Biochemist: The target is an HTH tetR-type domain-containing protein: MPTPESEPARPHRLPAAEGVTGPVPGTGPGGAAQPVRALADRKRQPSGDEARGRAMRAAISAIAEKGTAAVRMSDIAARAGMSTGHILYHFGKKDRLLLEVLAWSEADLGARFQQAADEAASPAEKLALFVRYYLPRHQGDERYALWTQVLAQRHDDAGRHLLTALSDAWEERLEAILREGQALGRFAAVDPSEFVIRAVAMLNGLSGDVMFGRSRWQHASAHSFALSALERELRPGGRA

The starting design is a 79-residue minibinder: MRELTEEEERREAYENNLEDLKEIEKELEAVRREYRAVRASGGEGAEEVLRELRGVIALLEFLISGMKEAIEDYLKAQR

In silico complex, binder last:
């Protein structure tokens, strides 16, 4: 059952491109492929079954090669050395598979974000890292393609709960950065919850523009435009 | 198709799912215990760890839901 209208729906966010690797000197190759591959290579996985882990790694690999729209369950089966029936049984329909892949990819990206944020010298640097990790890097960003396809699918209650948890994690990271900066006197005394709502709404809108290949901002990138806007709102005392 | 019929594949997958469900449920309980321990002890960095564990819990619950649905569908088809 979808969420009743009695509670305002959180703005869906289109998280930043996976390929953000701060500190990354050159830039990742174009898309989510590298972090998805890295997640597949992790020995610690939520699944307690080695066969399921092999299938998940195969799924991530197939998606990295073919993209979320083109990948088929039979492609995953071939890479895993399993029948299509086994793959369907482990994951069910493609939409459940994609949500599971998203969850793994987001866990990896979140961990990498947090590691970079822990090494940052200031809340302002953490905010810049957040924007970098949240927005797509370019049109064709595979992580955003995955988010878009997953959000378009029907989900049962457990799937909706998982999506909520993935979204909440990013909002909580932004709120934590804001509270830290306020405690240090570096950010204006805006309401943290309201700021997160506004920031996420703007970032999601910009993400859509990037994915459409639209550029309406006067800055070099959606990232610099977004960061400038957030920094303006956070200037202490309105001095700027 | 290789050596298994479609029905044999579904049965094998069903049997695997029964075994996997037990292991995933054990893992979920272990992660829940870890969550409670971290929340109780607190300390620097606990918020980050708790956030990660909530994500893992939600994922394991999602996997369990899918496994239970697949088991139920198989059993209904056998009737």
């Amino acid at each position: 059952m979808p969420t009743p209208e009695s509670e305002p729906a959180r703005p869906h966010r289109l998280p930043a491109a996976e390929g953000v690797t701060g500190p990354v000197p050159g830039t990742g190759p174009g898309g989510a492929a590298q972090p998805v591959r890295a997640l597949a290579d992790r020995k610690r996985q939520p699944s307690g079954d080695e066969a399921r882990g092999r299938a998940m790694r195969a799924a991530i690999s197939a998606i990295a090669e073919k993209g979320t729209a083109a990948v088929r369950m039979s492609d995953i089966a071939a890479r895993a050395g399993m029948s299509t029936g086994h793959i369907l049984y482990h994951f069910g329909k493609k939409d459940r598979l994609l949500l599971e892949v998203l969850a793994w990819s987001e866990a990896d990206l979140g961990a990498r974000f947090q590691q970079a944020a822990d090494e940052a010298a200031s809340p302002a640097e953490k905010l810049a890292l957040f924007v970098r990790y949240y927005l797509p890097r370019h049109q064709g960003d595979e992580r955003y393609a995955l988010w878009t396809q997953v959000l378009a699918q029907r989900h049962d209650d457990a799937g909706r709960h998982l999506l909520t948890a993935l979204s909440d994690a990013w909002e909580e990271r932004l709120e934590a950065i804001l509270r830290e900066g306020q405690a240090l006197g570096r950010f204006a005394a805006v309401d943290p919850s309201e700021f997160v709502i506004r920031a996420v709404a703007m970032l999601n809108g910009l993400s859509g523009d990037v994915m459409f290949g639209r550029s309406r901002w006067q800055h070099a990138s959606a990232h610099s435009f977004a960061l400038s806007a957030l920094e303006r709102e956070l200037r202490p005392g309105g001095r700027a | 198709m290789r050596e298994l019929t479609e029905e044999e594949e579904r049965r094998e997958a069903y049997e695997n799912n029964l075994e996997d469900l037990k292991e995933i449920e054990k893992e979920l309980e272990a992660v829940r215990r870890e969550y409670r321990a971290v929340r109780a002890s607190g300390g620097e960095g606990a918020e980050e760890v708790l956030r990660e564990l909530r994500g893992v819990i939600a994922l394991l619950e999602f996997l369990i839901s899918g496994m239970k649905e697949a088991i139920e569908d198989y059993l209904k088809a056998q009737r």

Where do they meet?

Structural biologist: Binder helix 1 lies by the target's Y89. Helix 2 runs across target L162 and A169, with charged residues such as R96, E100 and E172 nearby. These structures, like every change in binding, are predictions, not measurements.

Biochemist: Each variant builds on the incumbent, the best design so far. What does the binder mutation N16E do?

Structural biologist: N16, in helix 1, has no steady target contact. The variant is expected to be a stronger binder and becomes the incumbent. E16 hydrogen-bonds to target H86 and rests against H90, so the longer side chain probably reaches these histidines better.

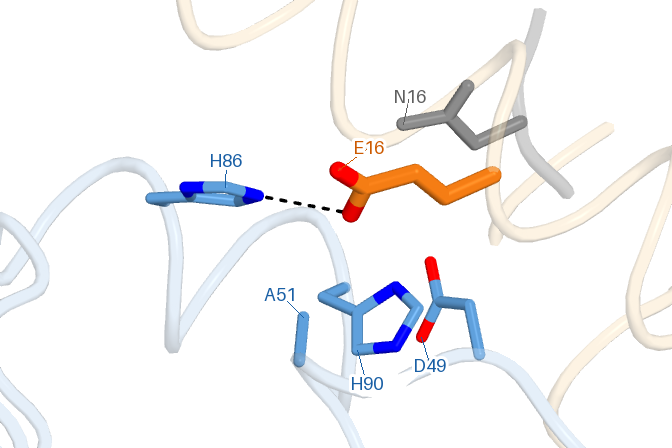
N16E, with the old side chain gray, the new one orange, and target residues, including H86 and H90, blue. The close-ups each come from a single predicted structure, whose polar contacts are dashed; some don't hold up in repeat predictions, and the text doesn't count them.

Biochemist: And E16N with E27A and A58V?

Structural biologist: E16 engages those histidines, E27 has no lasting partner, and A58 touches target L162. Predicted binding is much weaker. The pose shifts and the H86 hydrogen bond goes, although V58 meets target H161, L162 and A165, and A27 grazes L39. Reverting position 16 probably contributes.

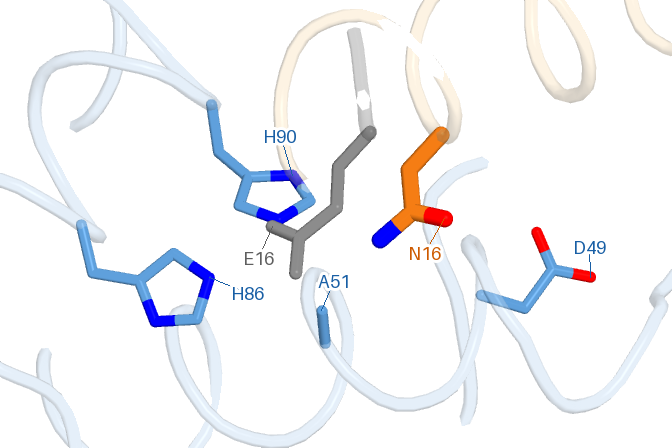
E16N beside target H86 and H90.

Biochemist: What about F62S?

Structural biologist: F62, in helix 2, nestles among target R96, L99, A158, G159 and L162. The mutation is expected to reduce affinity greatly. No reliable pose emerges, but serine is presumably too small to fill that pocket.

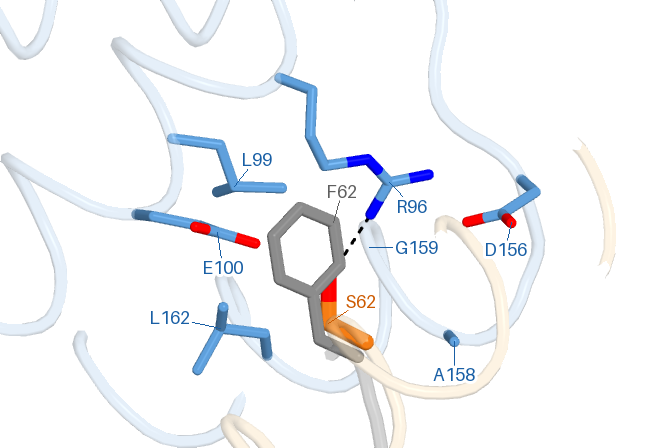
F62S among target R96, L99, A158 and L162.

Biochemist: Suppose E16N comes with R51E and A58E.

Structural biologist: E16 bonds to target H86 and A58 touches L162, while R51 lies against A169 and R173 and forms a salt bridge with E172. This is expected to be a far weaker binder. The pose is too uncertain to interpret, though placing acids near the target's acidic E172 and nonpolar L162 could be costly.

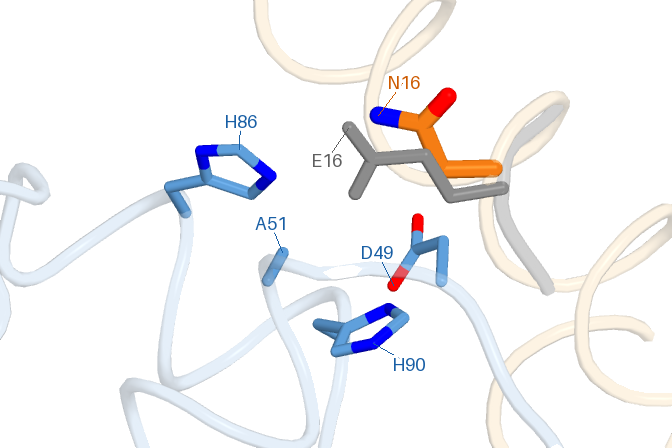
E16N near target H86 and H90, with the variant overlaid on the earlier design's pose.

Biochemist: How about E34V and R51I?

Structural biologist: E34 brushes target R42, and R51 pairs with E172. Predicted binding is about the same, so the incumbent stays. In a shifted pose, V34 has no steady contact, while I51 still lies against target A169, E172 and R173. Packing may matter more there than the salt bridge.

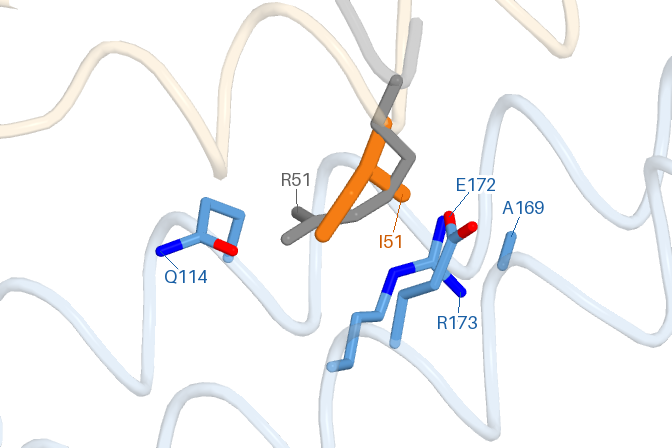
R51I beside target A169, E172 and R173.

Biochemist: What happens with I24T and G55L?

Structural biologist: I24 has no regular partner, and G55, in helix 2, only skims target L162. The pair is expected to enhance affinity, and both carry forward. L55 settles against target A165 and L166, while T24 gains nothing steady here. Leucine plausibly fills a hydrophobic gap, but its effect is not isolated.

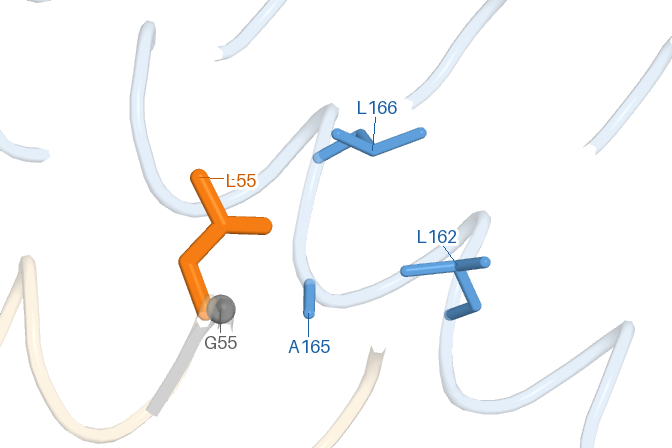
G55L near target L162, A165 and L166.

Biochemist: And F62W?

Structural biologist: F62 occupies its pocket between target R96 and L162. Predicted binding is weaker. Tryptophan touches the same residues, so the contacts don't explain this; perhaps the larger ring fits less comfortably.

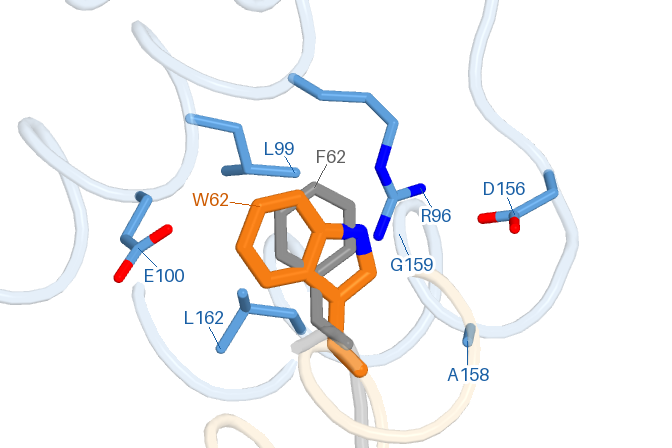
F62W among target R96, E100, G159 and L162.

Biochemist: What does L59I do?

Structural biologist: L59, in helix 2, leans on target L162. The mutation is expected to leave affinity essentially unchanged and is not kept. I59 meets target A103 and W104 instead, while binder S65 loses its hydrogen bond to target D156. Gains and losses may cancel.

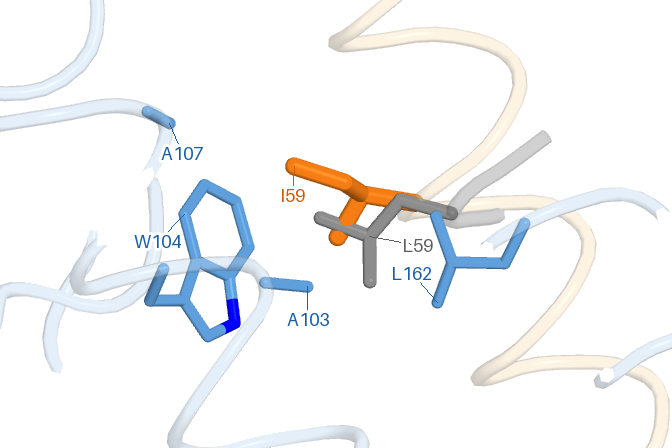
L59I with target A103, W104 and L162.

Biochemist: Take V56A, F62Y and A70N together.

Structural biologist: All are in helix 2: V56 touches target L39, F62 fills its pocket, and A70 grazes Y89. The variant is expected to be a stronger binder, making it the incumbent. A56 rests on target P35, Y62 keeps the ring's contacts and adds a hydrogen bond to R96's backbone, and N70 bonds to H90's backbone. Binder E69 also gains a salt bridge with target R96. The added polar contacts may help, but no single mutation can take the credit.

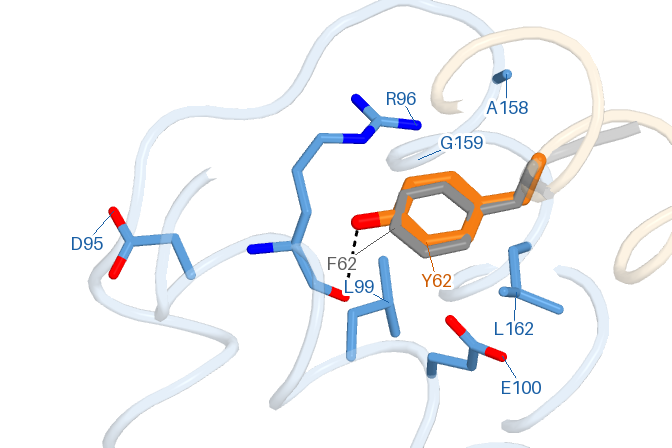
F62Y among target D95, R96, L99 and L162.

Biochemist: What of E16T, R51H and G66Q?

Structural biologist: E16 now bonds to both target histidines, R51 pairs with E172, and G66 scarcely reaches R96. Predicted binding is far weaker. Q66 hydrogen-bonds to target R96, but T16 only brushes D49, and H51 merely rests against E172. Losses along both helices probably outweigh the gains.

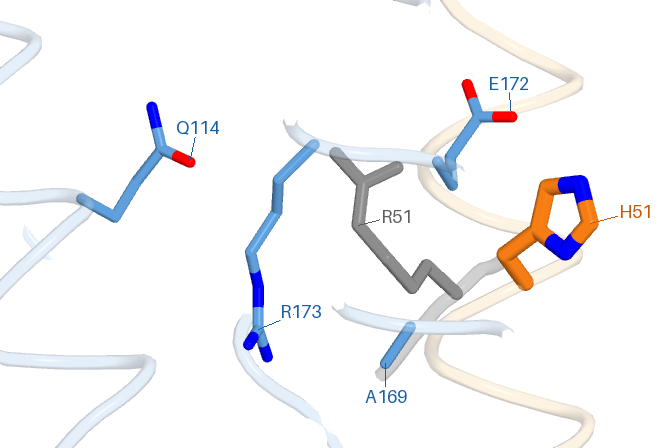
R51H beside target A169, E172 and R173.

Biochemist: And R54I with Y62S?

Structural biologist: R54 forms a salt bridge with target E172, and Y62 occupies the pocket. Together they are expected to reduce affinity. S62 hydrogen-bonds to target R96 but loses much of the ring's packing. I54 has no steady partner, and binder R51 loses its salt bridge too. Either mutation could be responsible.

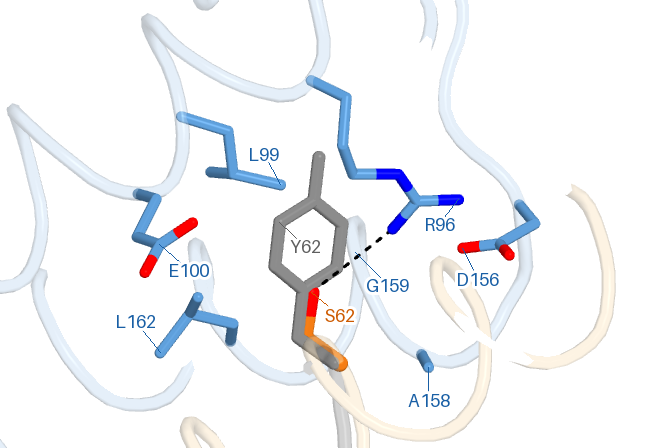
Y62S among target R96, A158 and L162.

Biochemist: How do A56E and L60W fare?

Structural biologist: A56 sits against target P35, and L60 against L39. The result is expected to be a weaker binder. Neither replacement holds a contact, suggesting that this nonpolar patch accommodates charge or bulk poorly.

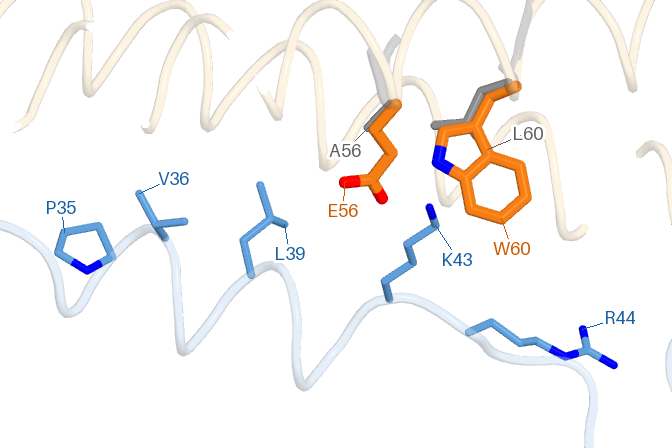
A56E and L60W near target P35, V36 and L39.

Biochemist: What about D20T, A56N and L59F?

Structural biologist: D20 pairs with target R52 but lies near the like-charged D49; A56 touches P35, and L59 touches W104 and L162. Predicted binding is similar, and the incumbent stands. T20 skims target G48 and D49, N56 meets L39, and F59 spreads across L39, E100, A103 and L162. Relieved repulsion and broader packing may offset the lost salt bridge.

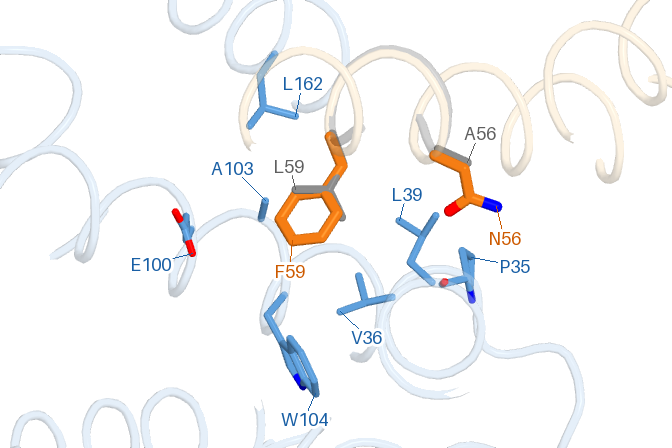
L59F and A56N with target P35, L39, A103 and L162.

Biochemist: And L55W alone?

Structural biologist: L55 lies against target A165, L166 and A169. This mutation is expected to reduce affinity. W55 keeps L166 but otherwise meets target E106 and A107, and binder R51 loses its salt bridge. The ring may be too bulky for the space leucine occupies.

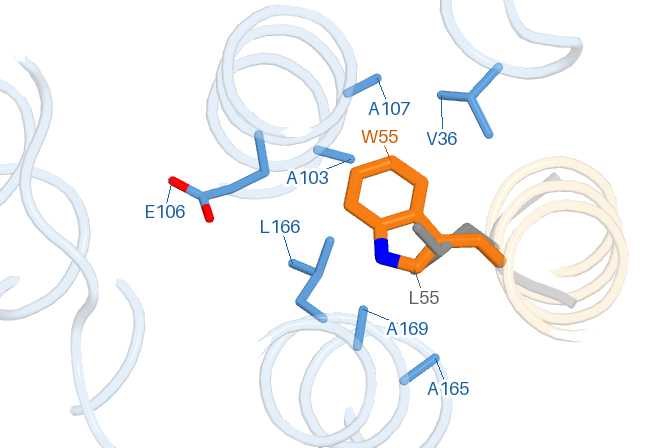
L55W among target E106, A107, A165 and L166.

Biochemist: What does E16Q do?

Structural biologist: E16 hydrogen-bonds to target H86 and H90. The variant is expected to bind about equally well, so E16 stays. Q16 rests on H90 without those bonds, which suggests that side-chain length matters more here than charge.

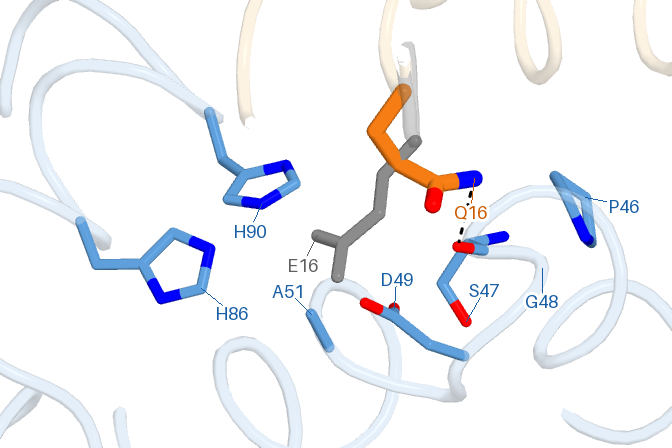
E16Q near target D49, H86 and H90.

Biochemist: And R10Y, A13T and A56Y?

Structural biologist: R10 touches target Y89, A13 touches Y89 and H90, and A56 touches P35. Predicted binding is weaker. Y10 retains target Y89, T13 trades H90 for H86, and Y56 moves to L39 and R42. The pose shifts, and binder E6 and N17 lose their hydrogen bonds to the target. Enlarging either alanine may disturb a close fit.

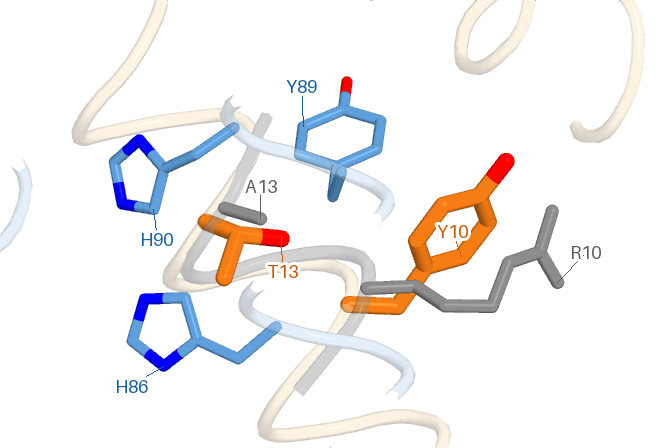
A13T and R10Y beside target H86, Y89 and H90.

Biochemist: Which design is best overall?

Structural biologist: The incumbent carrying N16E, I24T, G55L, V56A, F62Y and A70N, which is expected to be a much stronger binder than the start and has a confidently predicted interface. Its sequence is: MRELTEEEERREAYEENLEDLKETEKELEAVRREYRAVRASGGEGAEEVLRELRLAIALLEYLISGMKENIEDYLKAQR

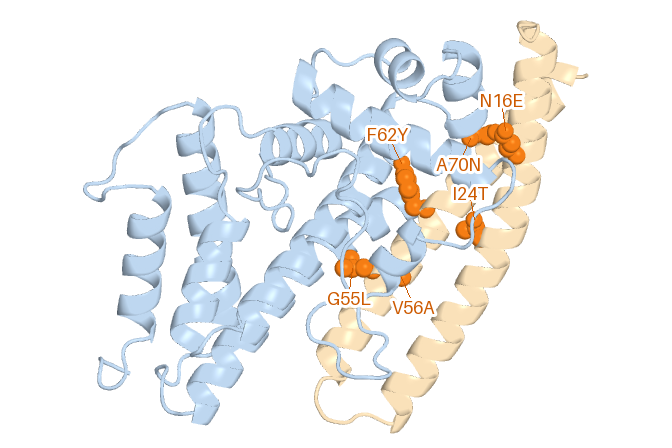
The final complex, with the target pale blue, the binder pale orange, and side chains that differ from the start as orange spheres.

Biochemist: So what does this target want from a binder?

Structural biologist: On binder helix 2, the predictions favor tyrosine or phenylalanine at 62, in the pocket between target R96 and L162, and leucine at 55 against A165 and L166. Alanine at 56 and leucine at 60 suit target P35 and L39, while asparagine at 70 reaches H90's backbone, though that evidence comes from combined mutations. Arginines at 51 and 54 complement target E172, but 51 appears to tolerate isoleucine, and 59 accepts several hydrophobic side chains.

On helix 1, they favor glutamate or glutamine at 16, long enough to engage the target's histidine patch. They argue against serine at 62 and tryptophan at 55 or 62 and, less certainly, against shorter residues at 16, acids at 51, 56 or 58, and added bulk at 13 or 60.